Substitutions in a nanobody against a Sphingobacterium protein

The target is a secretion system C-terminal sorting domain-containing protein from Sphingobacterium.

Target sequence: MASSFPFSSTTHQYRISSVSKIDPIKDEKIITNVKVFYNPVAEQITMTFKLSKQNNVTIKVMDALGNEVLNLMNGSLEAGIQSLSFEANGKVTTGVYFVRVSSNAETVVKRISVR

Starting nanobody binder, numbered sequentially along its chain: QVQLVESGGALVQPGGSLRLSCAASGRTGSFNTMRWYRQAPGKEREWVAYILLSAGQTLYEDSVKGRFTISRDDARNTVYLQMNSLKPEDTAVYYCAATEISGGRPHDYWGQGTQVTVSS

Computed backbone of the complex, before any changes:
Amino acid sequence: MASSFPFSSTTHQYRISSVSKIDPIKDEKIITNVKVFYNPVAEQITMTFKLSKQNNVTIKVMDALGNEVLNLMNGSLEAGIQSLSFEANGKVTTGVYFVRVSSNAETVVKRISVR
Amino acid sequence: QVQLVESGGALVQPGGSLRLSCAASGRTGSFNTMRWYRQAPGKEREWVAYILLSAGQTLYEDSVKGRFTISRDDARNTVYLQMNSLKPEDTAVYYCAATEISGGRPHDYWGQGTQVTVSS
């Protein structure tokens, strides 16, 4: 059956090659080591993370109901350790909030509690 | 228009100290973070330290913790790297960088570097 197909009679060779390329997900993780803090003295949200390569990064703050309360950043950042701080501007009051750091399809969410 | 100028690199003996300076000029009020990197011959550039300019928080790469201190002088728009207990493996060109975030858009600026050599 496979050997008589005019397109290709050696179908078994491409079965081997597909196994070796299957799981690059571990090697393509773009955002790692995310830490987020609320600094009540400065009234700022601070964060650190590592980018494995230069890529576009979006950072937002969501309340406990999932509503966006802050859109902090959207743009390209260089590879390596990133450290940023952002004014909360009175929009992060007492409660639980979620900071969403995204690049491509990869998203990391960190919970912060503001007292 | 924005410029970062490093200074203070020198030849020192192991165990010695240096203070590097990174003077910022131009439109600097929107700088979010200033950072130090270094690059040794034949190696990739690596992060050393950062300071969050609005909050003053600092972070250090593990091999320099306890030996290096990043600080700032807001009146002079200058960030310092105090380097103590220097070792031969600290030999590198040291670069200052700044991240500006304006309208939610980041932009990085880089200095040209200053050479630090630790050798007897």

All structures and binding effects here come from computation rather than measurement.

The binder's Thr33 hydrogen-bonds to the backbone of target Ser83, and its Ser54 to target Gln44. With arginine in place of Thr33 and leucine in place of Ser54, is predicted binding better, worse or the same? Far worse, so the starting design remains the incumbent, the best so far. No reliable bound arrangement emerges. Both substitutions trade a small hydroxyl-bearing side chain for a larger one, which may disrupt those bonds, but their effects cannot be separated.

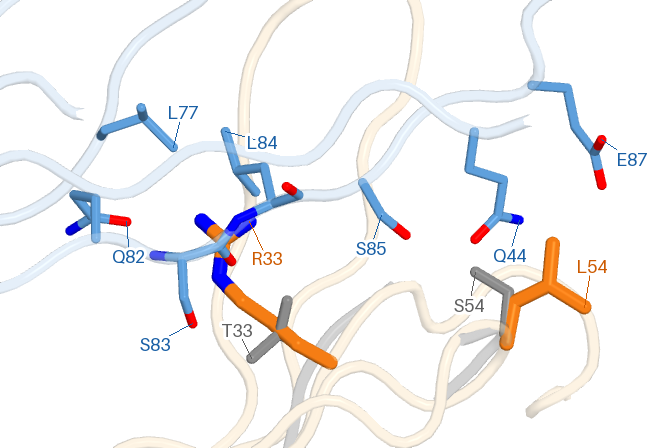
Arg33 and Leu54 overlaid on the incumbent's pose near target Gln44 and Ser83, with old side chains gray, new ones orange and target residues blue. Here and below, any dashes link polar atoms that lie close in one sampled model; only those that persist from model to model count as bonds in the text.

The binder's Ser54 bonds to target Gln44, while its Gly104 makes a backbone-to-backbone hydrogen bond with target Asn74. Could proline in place of Ser54 and leucine in place of Gly104 cost the binder some grip? Yes, the predicted grip loosens. The variant's placement is uncertain. Proline removes a hydroxyl and restricts the backbone, while leucine may crowd a close approach between the chains; either could be responsible.

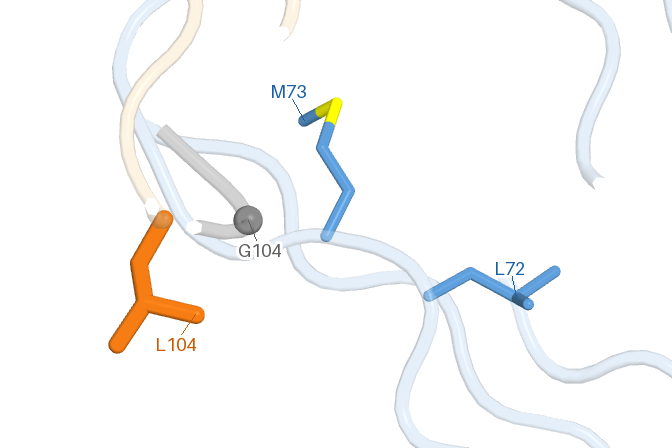
Leucine in place of Gly104, overlaid on the incumbent's pose beside target Leu72 and Met73.

Does isoleucine in place of the binder's Gly104, the backbone partner of target Asn74, cost anything on its own? Yes, much of the predicted binding is lost. The model finds no convincing fit. Isoleucine branches right beside the backbone and is probably too bulky or too restrictive for this part of the loop.

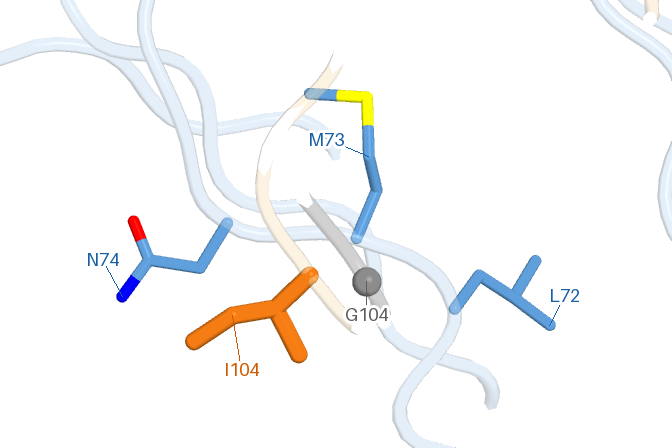
Isoleucine in place of Gly104, overlaid on the incumbent's pose beside target Leu72, Met73 and Asn74.

The binder's Pro106 rests against target Met73, Gly75 and Leu77. What, is the predicted effect of tryptophan in its place? Negative, and strongly so. No dependable complex results. Proline's compact ring probably fits this patch and holds the loop in shape, two things a large indole may fail to do.

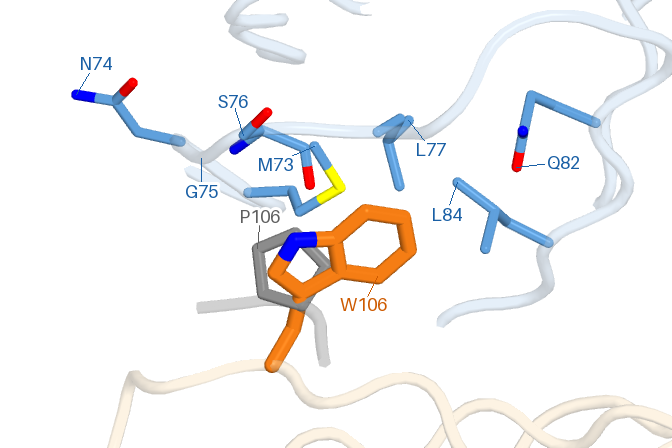
Tryptophan in place of Pro106, overlaid on the incumbent's pose near target Met73, Gly75 and Leu77.

The binder's Asn32 hydrogen-bonds to the backbone of target Ser85, and its Ile101 nestles against target Met73, Leu84 and Phe86. Is binding better with tyrosine in place of Asn32 and leucine in place of Ile101, or not? It is predicted to be far worse. The docking is too uncertain to show new contacts. A lost hydrogen bond, an altered hydrophobic fit or both could explain the drop.

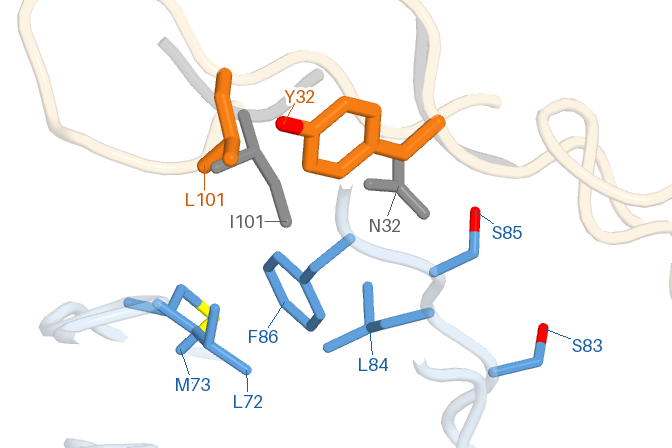
Tyr32 and Leu101 overlaid on the incumbent's pose near target Met73, Ser85 and Phe86.

The binder's Phe31 has no consistent target contact, and its Thr99 only grazes target Leu84. With isoleucine in place of Phe31 and leucine in place of Thr99, is predicted binding better, worse or the same? Far better, and this variant becomes the incumbent. Leu99 lies against target Leu77, while Ile31 still has no regular partner. The binder's Tyr50 also gains contact with target Ile81 and Gln82, including a hydrogen bond to the Ile81 backbone. The new leucine pairing plausibly buries more nonpolar surface, though an indirect contribution from Ile31 cannot be excluded.

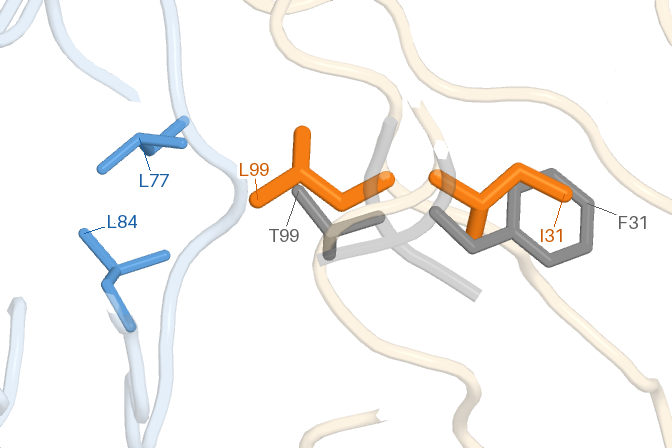
The substitutions to Ile31 and Leu99, shown with target Leu77 and Leu84.

The binder's Tyr50 now touches target Ile81, Gln82 and Ser83 and bonds to the Ile81 backbone; its His107 makes no lasting contact. Could serine in place of Tyr50 and arginine in place of His107 weaken the grip? No, the modelled grip tightens, and both substitutions are carried forward. Neither new residue consistently touches the target, so the contacts do not explain the gain.

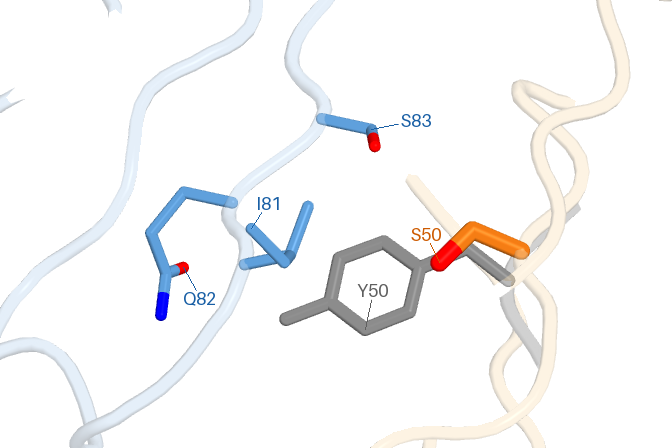
Serine in place of Tyr50, near target Ile81, Gln82 and Ser83.

The binder's Arg105 just brushes target Asn74. Does phenylalanine in its place cost anything? No, predicted binding holds about level, and the incumbent stays. Phe105 makes the same glancing contact, which suggests that this side chain contributes little in this design.

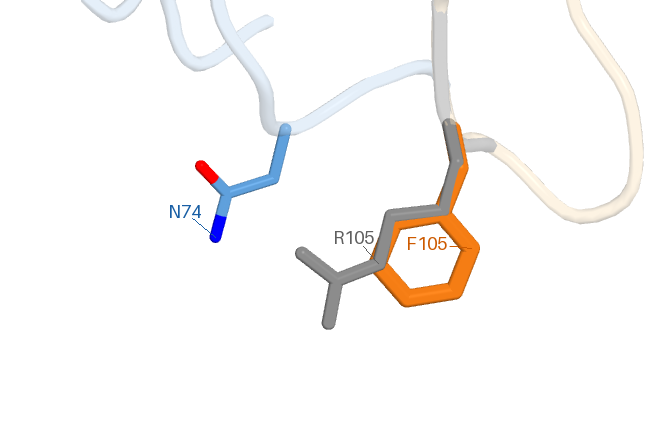
Phenylalanine in place of Arg105, beside target Asn74.

The binder's Leu52 lies across target Thr46, Ser83, Leu84 and Ser85, and its Gly104 pairs with the backbone of target Asn74. What is the effect of tyrosine in place of Leu52 with leucine in place of Gly104? Strongly negative, by prediction. The binder has no well-defined position. Added bulk may crowd the target's strands at either site.

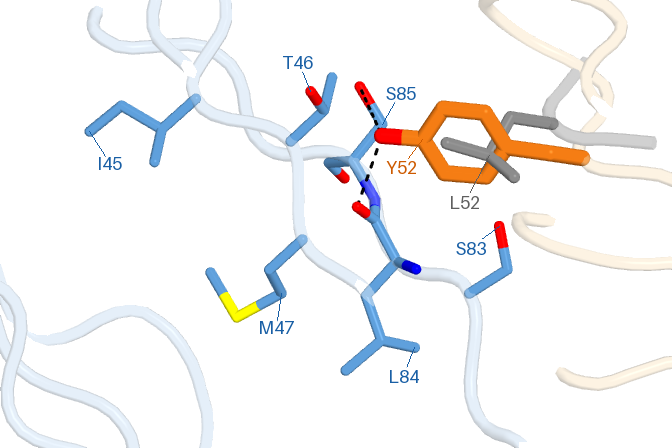
Tyrosine in place of Leu52, near target Thr46, Ser83, Leu84 and Ser85.

The binder's Ser50 has no stable target contact, while its Ile101 presses on target Met73 and Phe86. Is binding better with phenylalanine in place of Ser50 and leucine in place of Ile101, or not? No, it is computed to be worse. Phe50 reaches target Thr48 and Ser83, and Leu101 keeps the isoleucine's partners, so the contacts leave the loss unexplained. An aromatic ring at 50 or different branching at 101 may fit less comfortably.

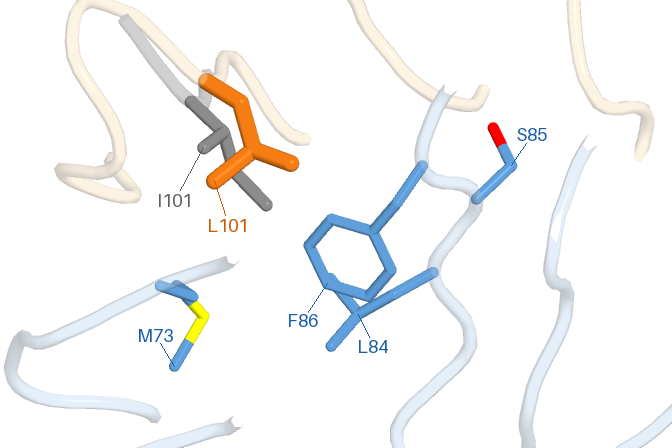
Leucine in place of Ile101, near target Met73 and Phe86.

The binder's Pro106 sits against target Met73, Asn74, Gly75 and Leu77. Is a variant with glutamate in its place better, worse or the same as the incumbent? Far worse in predicted binding. No trustworthy placement is found. Glutamate brings charge to a largely nonpolar patch and, like tryptophan, gives up the ring that probably shapes the loop.

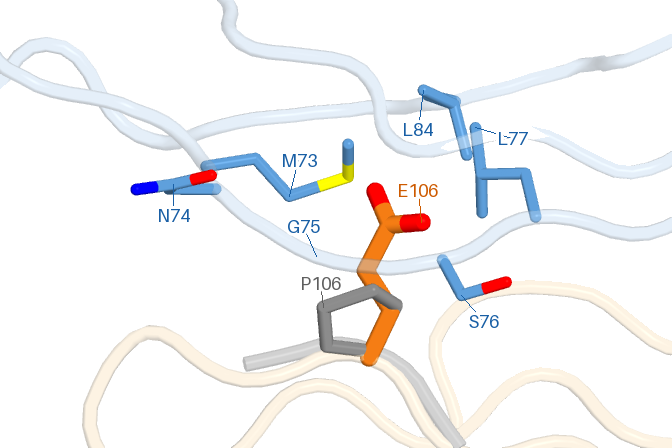
Glutamate in place of Pro106, overlaid on the incumbent's pose near target Met73, Gly75 and Leu77.

The binder's Gly104 bonds to the backbone of target Asn74, and its Asp108 lies near the similarly negative target Glu78. Could alanine in place of Gly104 and lysine in place of Asp108 cost some grip? No, the predicted grip stays about as before, and neither is kept. Ala104 retains the backbone bond and touches target Met73, while Lys108 forms a salt bridge with target Glu78. Elsewhere, the backbone of binder Ser54 gains a bond to target Gln44, but binder Thr33 loses its bond to target Ser83. Gains and losses may cancel; a methyl group at 104 seems tolerable, at least in this pairing.

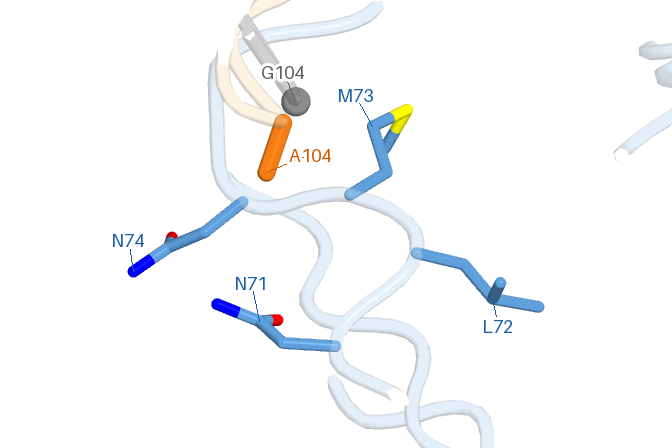
Alanine in place of Gly104, beside target Met73 and Asn74.

The binder's Thr33 bonds to the backbone of target Ser83, while its Ser50 lacks a steady partner. Does isoleucine in place of Thr33, with alanine in place of Ser50, cost anything? Yes, predicted binding falls sharply. The bound arrangement is unresolved. Losing threonine's hydroxyl is a likely cause, consistent with the earlier arginine variant, although neither variant changes Thr33 alone.

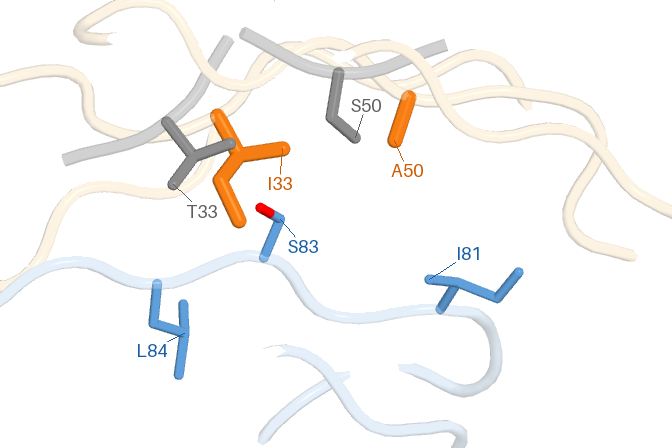
The substitutions to Ile33 and Ala50, near target Ile81, Ser83 and Leu84.

The binder's Leu59 touches target Thr48 and Ser83, and its Ile101 touches target Met73 and Phe86. What is the predicted effect of phenylalanine in place of Leu59 and threonine in place of Ile101? Negative. Phe59 keeps the same partners, but Thr101 retains only target Phe86. The smaller, more polar threonine probably covers this hydrophobic patch less well, though Phe59 may share the blame.

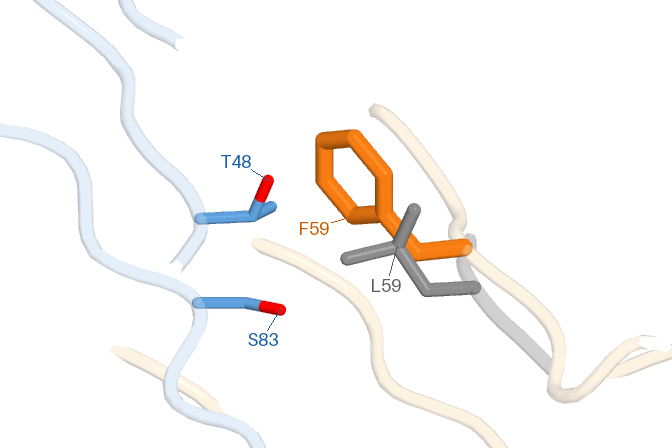
Phenylalanine in place of Leu59, beside target Thr48 and Ser83.

The binder's Asn32 hydrogen-bonds to the backbone of target Ser85. Is binding better with serine in its place, or not? No, it is predicted to be worse. Ser32 makes no persistent target contact. Serine can form hydrogen bonds too, but is probably too short to span this gap.

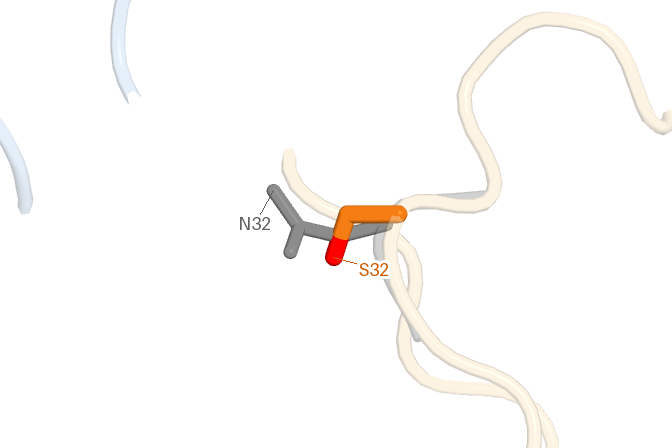
Serine in place of Asn32, with the old binder overlaid on the new pose and no target residue close enough to draw.

The binder's Leu52 covers target Thr46, Ser83, Leu84 and Ser85. With lysine in its place, is computed binding better, worse or the same? Far worse. The model cannot settle on a complex. This position probably needs a compact nonpolar group, and a long, charged side chain would be costly to bury against the strands.

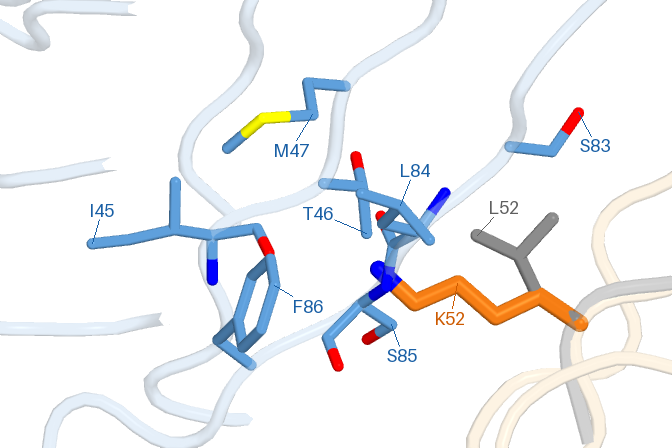
Lysine in place of Leu52, overlaid on the incumbent's pose near target Thr46, Ser83, Leu84 and Ser85.

The binder's Asp108 still sits near the negative charge of target Glu78. Could tyrosine in its place cost some grip? No, the predicted grip tightens, and this variant becomes the incumbent. Tyr108 lies against target Leu77 and Glu78 and hydrogen-bonds to the Glu78 backbone, while binder Arg35 gains a bond to the backbone of target Ile81. Relief of repulsion may help, but the variant with Lys108 and Ala104 also offers that without a net gain, so tyrosine's packing and hydrogen bond probably matter too.

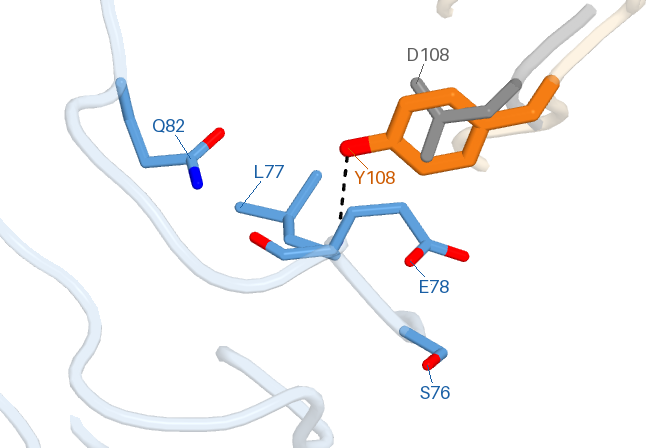
Tyrosine in place of Asp108, beside target Leu77 and Glu78.

The binder's Leu52 contacts target Thr46, Ser83, Leu84 and Ser85, and its Gln57 hydrogen-bonds to target Ser83. Does isoleucine in place of Leu52, with leucine in place of Gln57, cost anything? Yes, predicted binding is lost relative to the incumbent. Ile52 no longer reaches target Thr46, and Leu57 gives up the hydrogen bond without finding another contact. Either loss could account for the decline.

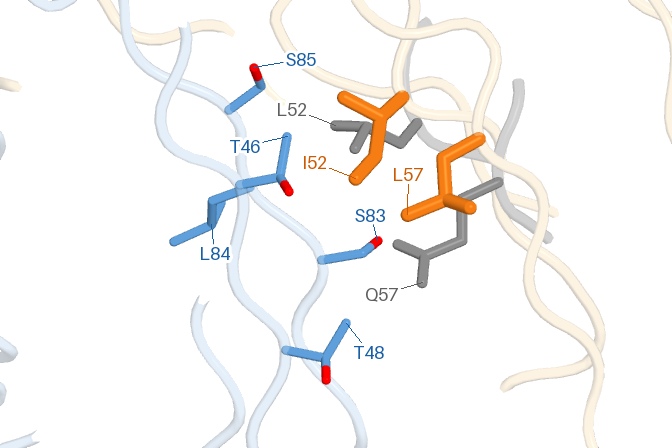
The substitutions to Ile52 and Leu57, near target Thr46, Ser83 and Ser85.

The binder's Ile101 meets target Met73 and Phe86, and its Pro106 meets target Met73, Asn74, Gly75 and Leu77. What is the predicted effect of tyrosine in place of Ile101 and aspartate in place of Pro106? Strongly negative. No credible docking remains. Aspartate probably shares glutamate's drawbacks at 106, and tyrosine may be too large at 101, but neither is isolated here.

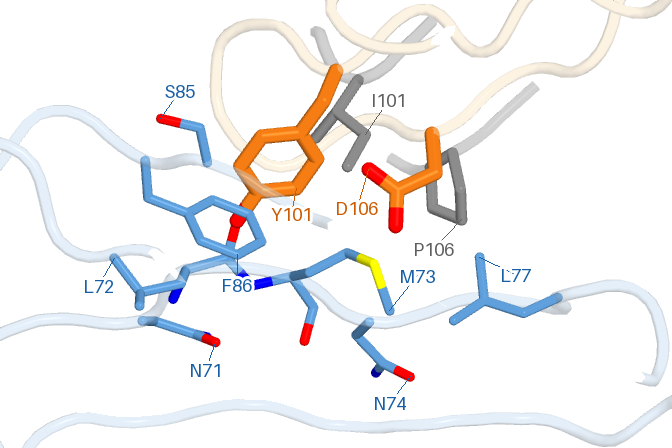
Tyr101 and Asp106 overlaid on the incumbent's pose near target Met73, Leu77 and Phe86.

The best design overall carries Ile31, Ser50, Leu99, Arg107 and Tyr108. It is predicted to bind far better than the start, with a confidently modelled interface.

Final sequence: QVQLVESGGALVQPGGSLRLSCAASGRTGSINTMRWYRQAPGKEREWVASILLSAGQTLYEDSVKGRFTISRDDARNTVYLQMNSLKPEDTAVYYCAALEISGGRPRYYWGQGTQVTVSS

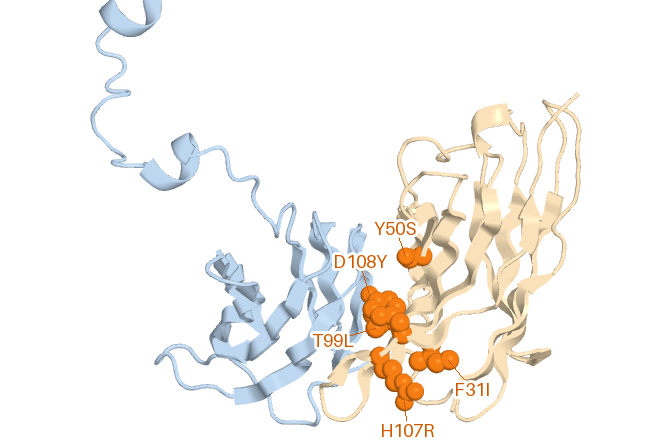
The whole final complex, with the target pale blue, the binder pale orange and side chains that differ from the start as orange spheres.

The predictions favor a binder that covers the target's hydrophobic Met73, Leu77 and Phe86 with well-fitted nonpolar side chains, here Leu99, Ile101 and Pro106 of the CDR3 loop. They favor a very small residue at binder position 104, where the backbone pairs with target Asn74, and tyrosine over aspartate at 108, beside target Glu78. The binder's framework also engages that glutamate, through packing by Tyr37 and Trp110 and a salt bridge from Arg45.

Along the target strand from Ile81 to Ser85, the favored design supplies hydrogen bonds from the polar Asn32, Thr33, Arg35, Ser54 and Gln57, with nonpolar packing from Trp47, Leu52 and Leu59. Its Ile31, Ser50 and Arg107 arrive in paired substitutions and make no steady contacts, so their individual worth is unknown.

The predictions argue against bulk at binder position 104, replacing Pro106 with a large or acidic residue, lysine at 52 and shortening Asn32. Less directly, they also argue against replacing Thr33 or Ile101. They favor keeping these close fits and backbone bonds intact while improving positions that make little contact or face a like charge.